# Shaping a Minibinder Against Archease

Our target is archease from a Planctomycetota bacterium, a member of a family known for assisting the RNA ligase RtcB. The site we will look at combines a helical surface, neighboring strands and an adjoining loop.

Here is the target sequence: MCPMKQKPYRLISHTADIGVRVRGGTLKELFANAAFAMFDLLTDVSEVRHAKSLKIRVIAADLDELMVTWLGELLYKFEVGKTVFSAFKVLEVDNDHLVASVKGEKFAPARHEVVHAIKAVTYHQLKVHKTREGWATTIIFDV

And here is our starting binder, 70 residues long: MTREEREAALRLLDAVEAELRRLIDYFYELFQAYKGSGSEIEREAFVLFNRAEFSKGKVQRLKDEIREQQ

In silico complex, binder last:
């Protein structure tokens, strides 16, 4: 049984895909928590060591596209570079720009299990918006 | 928008969405064919795949907005 540590996201019901509702007290936290949620669905993030660090820079037309672009870039590095990430620190984020430092390691089948084969981050229900407690969005992954 | 105009728009958007789904499949197949190669095709296929997925999502959102006008 996992420790009783609160996750920064919750699963939502969806027919053929996987969805999450993600929250953050700040916009930086929201984007970091979204990345955490995606990799926690891909594998067990608690099994990912911080052996390497990367700087990620993305630009987009608005916050919704920025979220899709951010997660898409990380998914690309997982798919192509075989790198799993477990720590996400957003250094800068505004309506059209994000800079982050991410940590992880090379995917190791002996220690990392792919739980969900995520193909893409979808735009349909994604709406980055303010809440009473900060920021939130729904994210639906095409699997 | 009239009822007839909404129905015509939704039919066109359905057709656009169907074509985007085909493009998504082709770009994903292209990406998979070159995954691990380090080629520029690998990266560009992934970019095109994501752009098509993004466009499909915008079409779906527009369809939802049109339906809500009823």
């Amino acid at each position: 049984m996992c420790p009783m540590k609160q996750k920064p996201y919750r699963l939502i019901s969806h027919t053929a895909d996987i969805g999450v509702r993600v929250r953050g007290g700040t916009l930086k936290e929201l984007f970091a928590n979204a990345a955490f949620a995606m990799f926690d669905l891909l594998t067990d993030v608690s099994e990912v060591r911080h052996a390497k660090s990367l700087k990620i820079r993305v630009i987009a037309a608005d916050l919704d596209e920025l979220m899709v672009t951010w997660l898409g870039e990380l998914l690309y590095k997982f798919e192509v570079g075989k790198t799993v990430f477990s720590a996400f620190k957003v250094l800068e984020v505004d309506n059209d720009h994000l800079v982050a430092s991410v940590k992880g390691e090379k995917f190791a089948p002996a220690r990392h299990e792919v739980v969900h084969a995520i193909k893409a981050v979808t735009y349909h229900q994604l709406k980055v918006h303010k809440t009473r407690e900060g920021w939130a969005t729904t994210i639906i992954f095409d699997v | 928008m009239t009822r007839e105009e909404r129905e015509a728009a939704l039919r066109l958007l359905d057709a656009v969405e169907a074509e985007l789904r085909r493009l998504i499949d082709y770009f994903y197949e292209l990406f998979q064919a070159y995954k691990g190669s380090g080629s520029e095709i690998e990266r560009e296929a992934f970019v095109l795949f994501n752009r098509a997925e993004f466009s499909k999502g915008k079409v779906q959102r527009l369809k939802d907005e049109i339906r809500e006008q009823q």

The binder's second helix makes most of the contacts, running from the target's Tyr76 and Val80, past Ala120, to the loop bearing Tyr123 and His124. Its first helix and connecting loop reach the target's Lys119, Glu79 and Val80.

Nothing here is measured: every structure is computed, and every effect on binding is a judgment drawn from the modelled interface. Each variant is built on the best design so far, which we call the template, and all substitutions are in the binder.

## 1. Phe46→Gln, Phe54→Lys, Lys58→Val and Arg61→Ser

Against the template, this four-substitution variant is predicted to bind more weakly. In the template, Phe46 rests on the target's Tyr76, while Phe54, Lys58 and Arg61 gather around its Tyr123. Arg61 also forms a salt bridge with the target's Asp64 and hydrogen-bonds to Tyr123 and the Leu126 backbone. The variant has no reliable placement on the target. Losing aromatic surface may matter, but we cannot separate the changes.

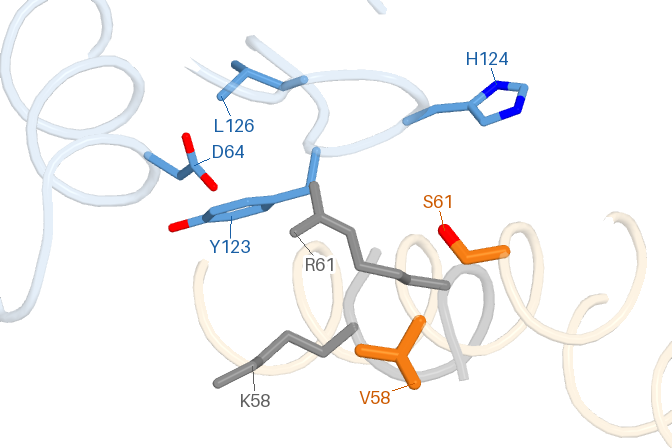
Arg61→Ser and Lys58→Val near the target's Asp64, Tyr123, His124 and Leu126, with old side chains in gray, new ones in orange and target residues in blue. Here and below, any dashes link polar atoms that lie close in one sampled model; the discussion ignores those that don't recur across predictions.

## 2. Gly57→Ile

Gly57→Ile may render the binder far less potent than the template. Gly57, on the second helix, only grazes the target's Tyr123 and His124, and with isoleucine there the binding position becomes uncertain. Glycine has no side chain, so the likely reading is that the helix passes too close to this loop to fit one.

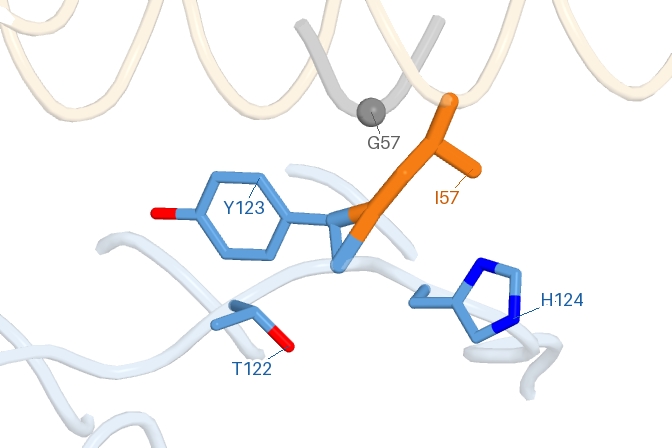
Gly57→Ile beside the target's Thr122, Tyr123 and His124.

## 3. Glu53→Leu

In terms of predicted binding, Glu53→Leu is neither a real gain nor a loss. Glu53 lies against the target's Ala120, close to the like charge of Asp142. Leucine removes that repulsion but hardly reaches Ala120, and the binder's Gln60 and Asp64 lose hold of the target's His124. These effects may cancel, and we keep the template.

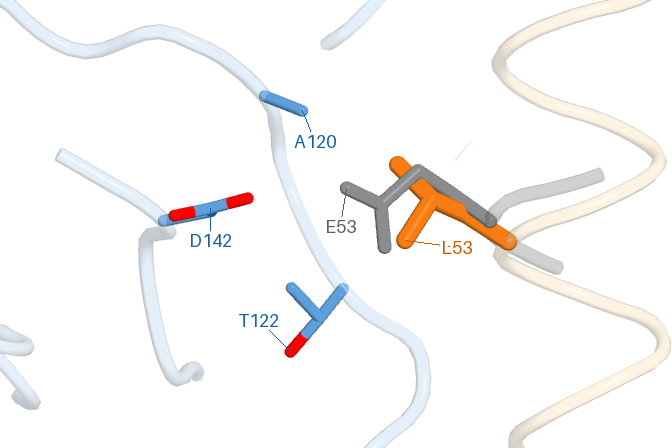
Glu53→Leu near the target's Ala120, Thr122 and Asp142.

## 4. Glu42→Phe, Lys58→Val and Arg61→Leu

Computed binding after these three substitutions is much weaker. Glu42 had hydrogen-bonded to the target's Tyr76 and touched Val80, while Lys58 and Arg61 lay against its Tyr123. None of the hydrophobic replacements has a side chain that can hydrogen-bond, which may explain the loss. With no dependable model of this complex, we cannot say more.

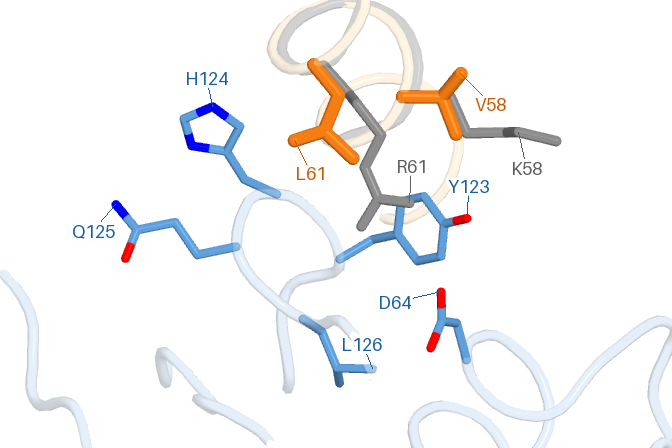
Arg61→Leu and Lys58→Val, overlaid on the template's pose, near the target's Asp64, Tyr123, His124 and Leu126.

## 5. Arg61→Asn

Bearing Arg61→Asn, the binder is predicted to bind more strongly. Arginine's salt bridge to the target's Asp64 disappears, yet asparagine hydrogen-bonds to the backbone of Tyr123 and Gln125 and nestles against His124. The binder's Gln60 also gains a hydrogen bond to His124. A short amide seems to suit this loop's exposed backbone better than a long, charged side chain does. This variant becomes our template.

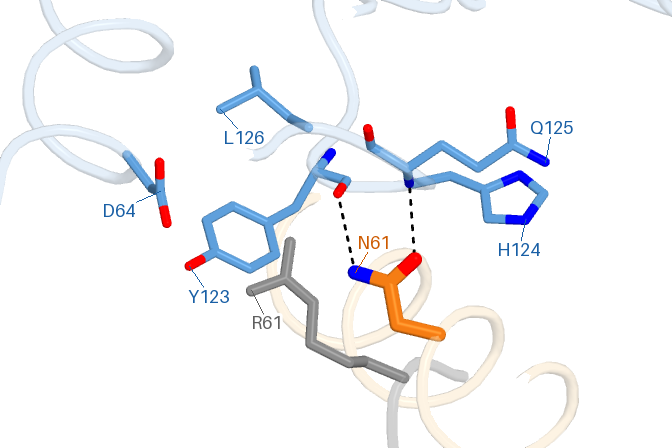
Arg61→Asn among the target's Asp64, Tyr123, His124 and Gln125.

## 6. Asn61→His

We change the binder by Asn61→His, and what follows is a large predicted impairment. Histidine only brushes the target's Tyr123. The backbone hydrogen bonds vanish, as do those from the binder's Gln60 and Asp64 to the target's His124. So polarity alone is not enough; the ring probably cannot reproduce the amide's geometry. Asn61 stays.

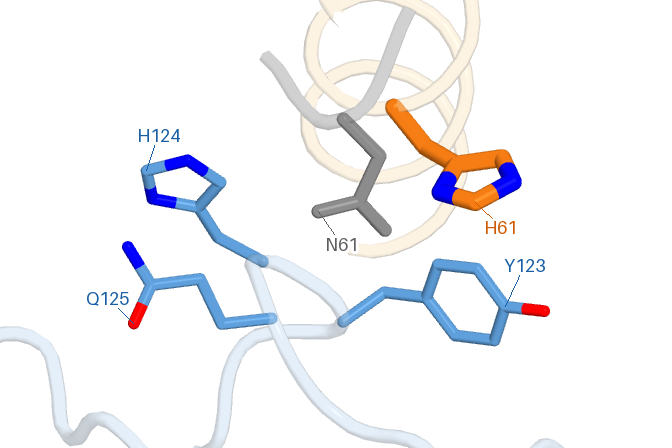
Asn61→His beside the target's Tyr123, His124 and Gln125.

## 7. Phe46→Trp

With Phe46→Trp, modelled binding is stronger than the template's. Phenylalanine meets only the target's Tyr76, whereas tryptophan spreads across Leu75, Tyr76 and Glu79. This helical surface apparently has room for a larger ring and rewards the extra coverage. We carry Trp46 forward.

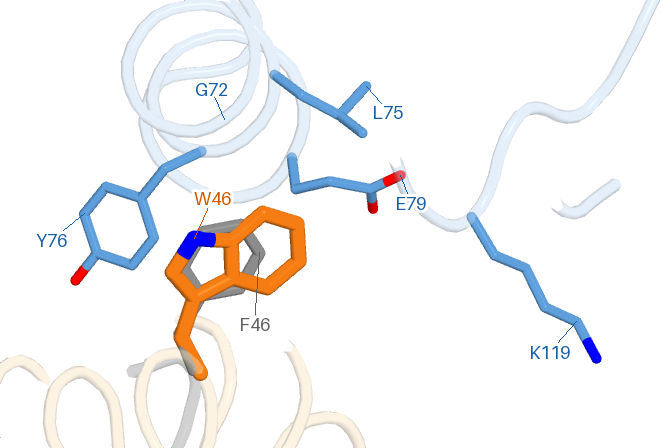
Phe46→Trp against the target's Gly72, Leu75, Tyr76 and Glu79.

## 8. Gly57→Phe

Gly57→Phe is expected to make the binder much less potent. The new ring does pack against the target's Tyr123, but the whole binder shifts. Although Trp46 picks up the target's Gly72, both it and Phe31 lose Glu79, and Phe49 loses the target's Lys119. As with isoleucine, we infer crowding: one local contact costs several distant ones. We keep glycine.

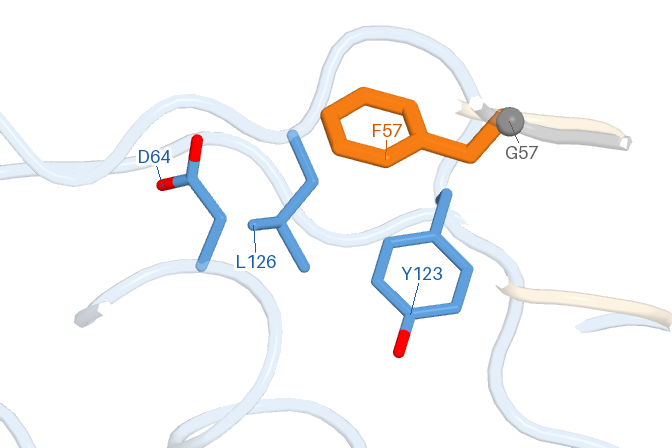
Gly57→Phe, with the template overlaid on the variant's pose, near the target's Asp64, Tyr123 and Leu126.

## 9. Phe54→Ile

For predicted binding, Phe54→Ile is an improvement over the template. Both side chains sit against the target's Val68 and Tyr123, so the partners are unchanged. What is new is a salt bridge from the binder's Lys58, one helical turn away, to the target's Glu65. Perhaps the more compact isoleucine preserves the hydrophobic contact while letting that pair meet. Ile54 joins the template.

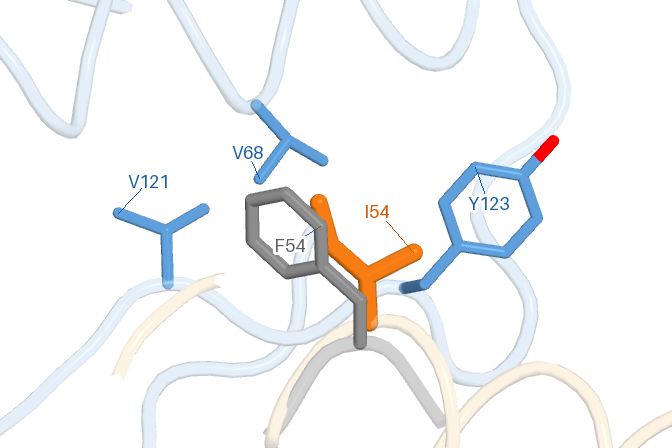
Phe54→Ile near the target's Val68, Val121 and Tyr123.

## 10. Glu42→Tyr, Arg43→Tyr and Phe49→Ile

Binding after this trio is predicted to be far weaker. Both tyrosines touch the target's Tyr76, but Glu42's hydrogen bond to it is gone, along with Arg43's salt bridge to the target's Glu73. Ile49 scarcely reaches the target's Ala120, where phenylalanine covered both it and Lys119. Farther off, Asn61 loses its bond to the target's Tyr123 backbone. The polar losses are plausible causes, though none is tested alone.

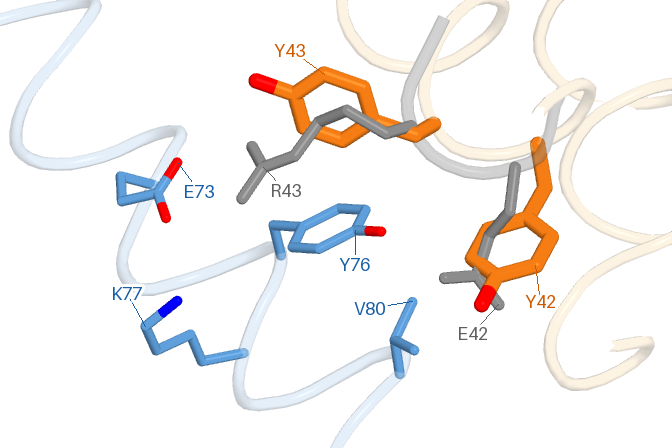
Glu42→Tyr and Arg43→Tyr near the target's Glu73, Tyr76, Lys77 and Val80.

## 11. Leu20→Ala, Leu48→Asn, Glu53→Tyr and Val59→Ala

Carrying these four substitutions, the binder is computed to bind more strongly. Positions 20, 48 and 59 make no lasting contact with the target, before or after. Tyr53 lies across the target's Ala120, Thr122 and Asp142, and hydrogen-bonds to the very aspartate that glutamate presumably repelled. That makes it an attractive explanation, but the gain belongs to the group. All four enter the template.

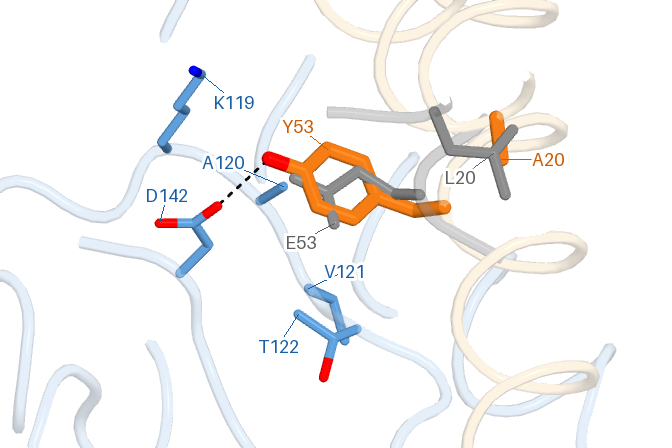
Glu53→Tyr and Leu20→Ala, shown with the target's Ala120, Thr122 and Asp142.

## 12. Lys35→Leu

When we make Lys35→Leu, essentially no net effect on binding is predicted. Lys35, in the binder's connecting loop, forms a salt bridge with the target's Glu79 but also sits near its positive Lys82. Leucine gives up both the attraction and the repulsion and settles against Val80. It looks like an even trade, and the template keeps lysine.

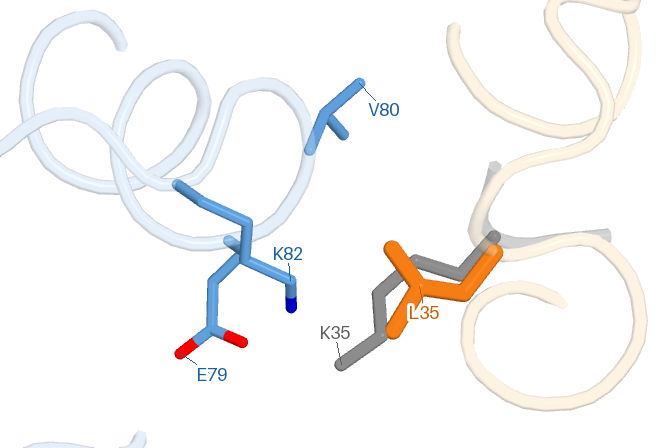
Lys35→Leu near the target's Glu79, Val80 and Lys82.

## 13. Trp46→Phe, Tyr53→Glu and Lys58→Leu

Set against the template, this variant is far weaker in predicted binding. By now, Trp46 also hydrogen-bonds to the backbone of the target's Gly72; phenylalanine cannot, and it loses Leu75 and Glu79 too. Glu53 again brings a negative charge to the target's Asp142, and Leu58 forfeits the salt bridge to its Glu65. A new salt bridge from the binder's Lys56 to Asp142 evidently cannot compensate. The result agrees with tryptophan's earlier advantage, though all three changes may contribute.

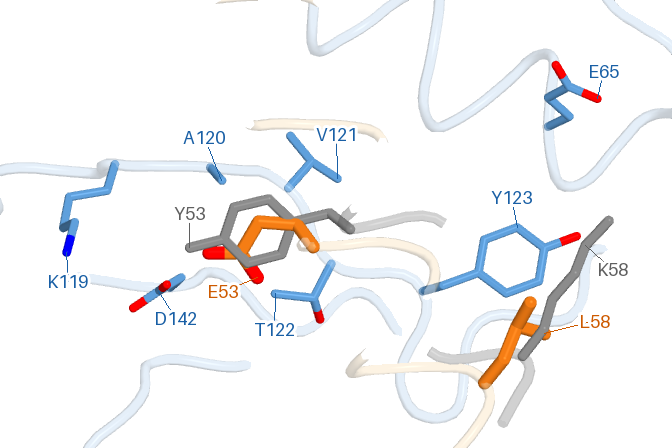
Tyr53→Glu and Lys58→Leu near the target's Glu65, Ala120, Thr122, Tyr123 and Asp142.

## 14. Phe31→Met, Ile54→Val and Asn61→Phe

Together, these substitutions may leave the binder far less potent. Phe31, on the first helix, covers the target's Tyr76, Glu79 and Val80, whereas methionine finds no stable contact. Phe61 likewise finds none, abandoning asparagine's hydrogen bonds to the target's loop. Val54 retains isoleucine's partners, the target's Glu65, Val68 and Tyr123. Suspicion therefore falls on positions 31 and 61, at opposite ends of the interface.

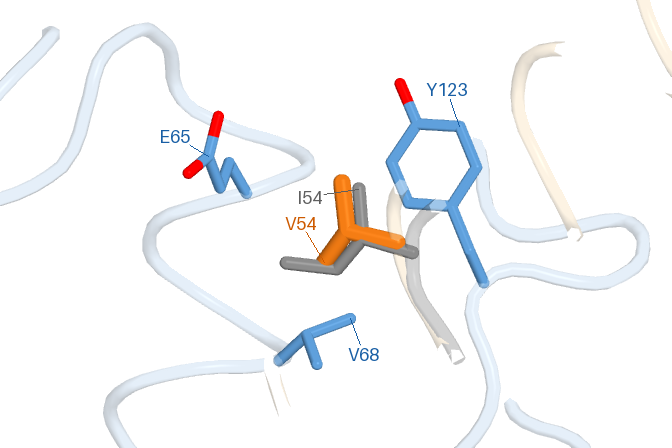
Ile54→Val beside the target's Glu65, Val68 and Tyr123.

## 15. Phe49→Leu

As far as predicted binding goes, Phe49→Leu leaves us about level with the template. Phenylalanine rests on the target's Lys119 and Ala120, while leucine makes no consistent contact. We might expect a penalty, so this patch of packing seems to contribute little. Phe49 stays in the template.

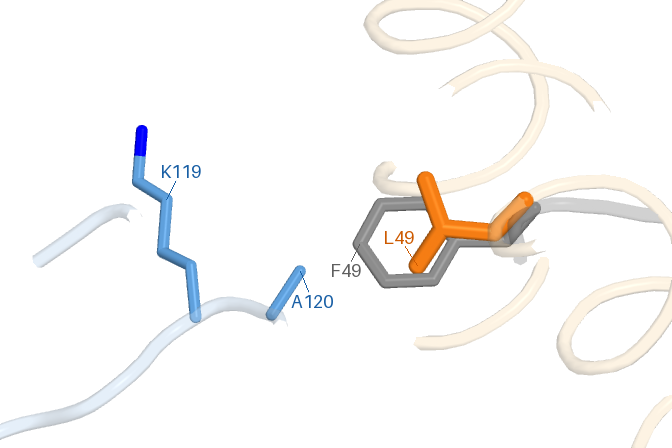
Phe49→Leu near the target's Lys119 and Ala120.

## 16. Arg6→Ala, Asn50→Val and Leu62→Ala

Modelled binding after these three substitutions is stronger. Positions 6 and 62 have no persistent contact with the target in either form. Asn50 skims the target's Gly72, and valine instead skims its Val68. A nonpolar side chain may be more comfortable there, but the contacts do not really explain the gain. We carry all three forward.

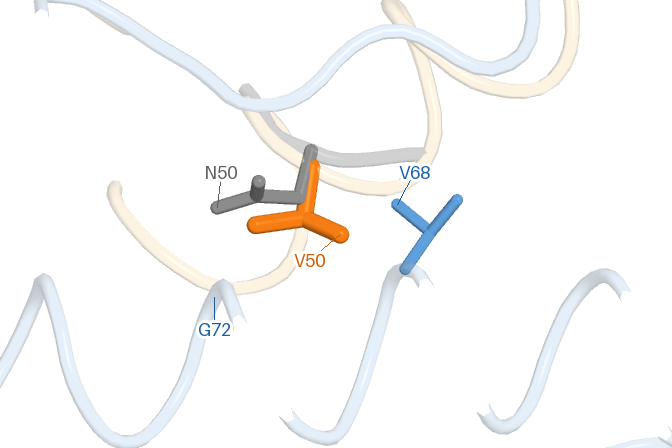
Asn50→Val near the target's Val68 and Gly72.

## 17. Arg43→Lys

With Arg43→Lys, the binder is expected to bind with roughly unchanged strength. Lysine keeps both the salt bridge to the target's Glu73 and the packing against its Tyr76. A positive charge on a long, flexible side chain appears sufficient here. The template retains arginine.

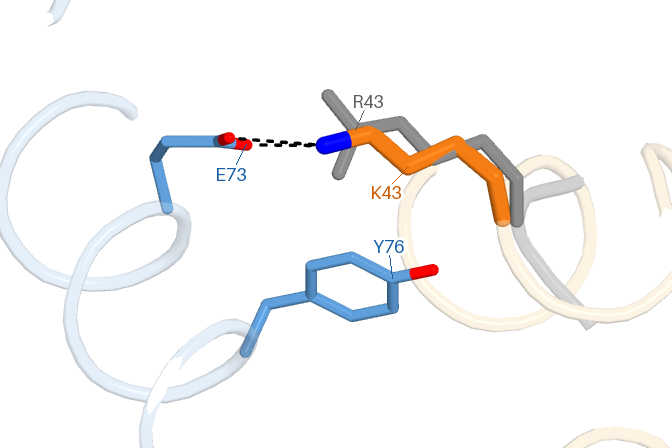
Arg43→Lys beside the target's Glu73 and Tyr76.

## 18. Tyr53→His

We substitute Tyr53→His, and the predicted consequence for binding is close to none. Histidine still packs on the target's Ala120 and Asp142, but loses the Thr122 contact and the hydrogen bond to Asp142. That bond thus seems dispensable, a reason for caution about crediting it with the earlier gain. We keep tyrosine.

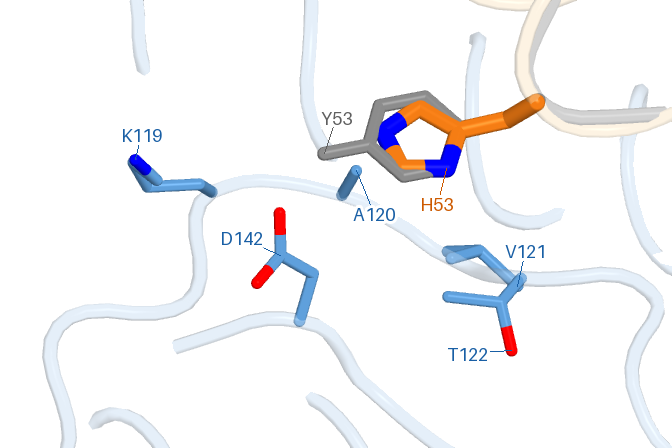
Tyr53→His near the target's Ala120, Thr122 and Asp142.

## 19. Lys35→Glu, Glu42→Asp, Arg43→Gln and Gly57→Ser

Compared with the template, this combination is predicted to bind far more weakly. No convincing pose emerges, so we reason from the old contacts. Glu35 puts a negative charge where lysine paired with the target's Glu79, Asp42 shortens the reach to its Tyr76, and Gln43 removes the charge facing its Glu73. Ser57 adds a side chain where space already seemed scarce. Any of these could contribute, and the template stands.

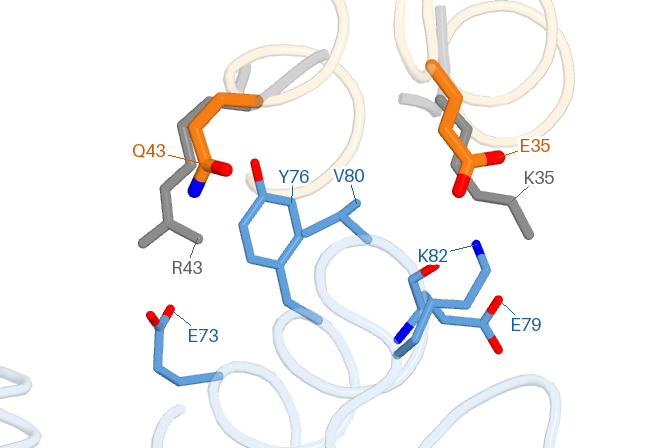
Lys35→Glu and Arg43→Gln, overlaid on the template's pose, near the target's Glu73, Tyr76, Glu79, Val80 and Lys82.

## What this target asks of a binder

Our best design is variant 16, which has a confidently modelled interface and is predicted to bind far better than the start. It combines Arg61→Asn, Phe46→Trp and Phe54→Ile with the grouped substitutions of variants 11 and 16.

Here is its sequence: MTREEAEAALRLLDAVEAEARRLIDYFYELFQAYKGSGSEIEREAWVNFVRAYISKGKAQNAKDEIREQQ

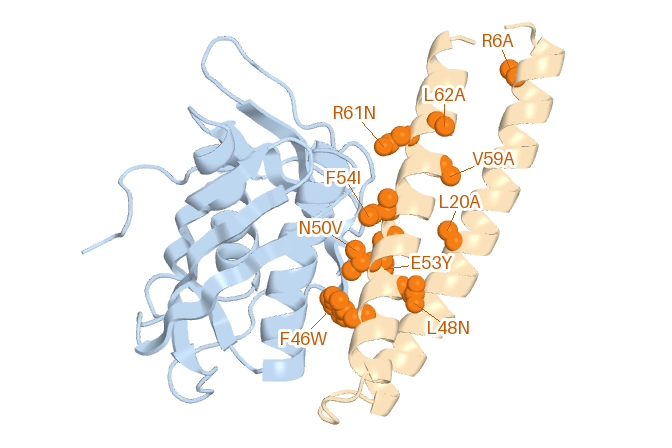
The final complex, with the target in pale blue, the binder in pale orange and side chains that differ from the start as orange spheres.

So what do the predictions favor? The clearest evidence comes from single substitutions. Binder position 46 prefers a broad tryptophan over the target's Leu75, Tyr76 and Glu79. Position 54 prefers a compact hydrophobic isoleucine against the target's Val68 and Tyr123. Position 61 prefers asparagine, whose short amide bonds to the target's loop backbone, with the binder's Gln60 and Asp64 engaging His124 alongside. Position 57 is best left as glycine.

Grouped substitutions support the rest less directly. The predictions favor keeping the binder's aromatic Phe31 over the target's Val80, Glu42 bonded to its Tyr76, and positive charges at positions 43 and 58 facing its Glu73 and Glu65. At position 53, tyrosine and histidine serve about equally, and positions 35 and 49 both tolerate leucine.

What the predictions discourage is bulk at position 57, a ring at position 61, and wholesale replacement of polar partners with hydrophobic ones. An added contact is worth little if the rest of the binder must move out of place to make it.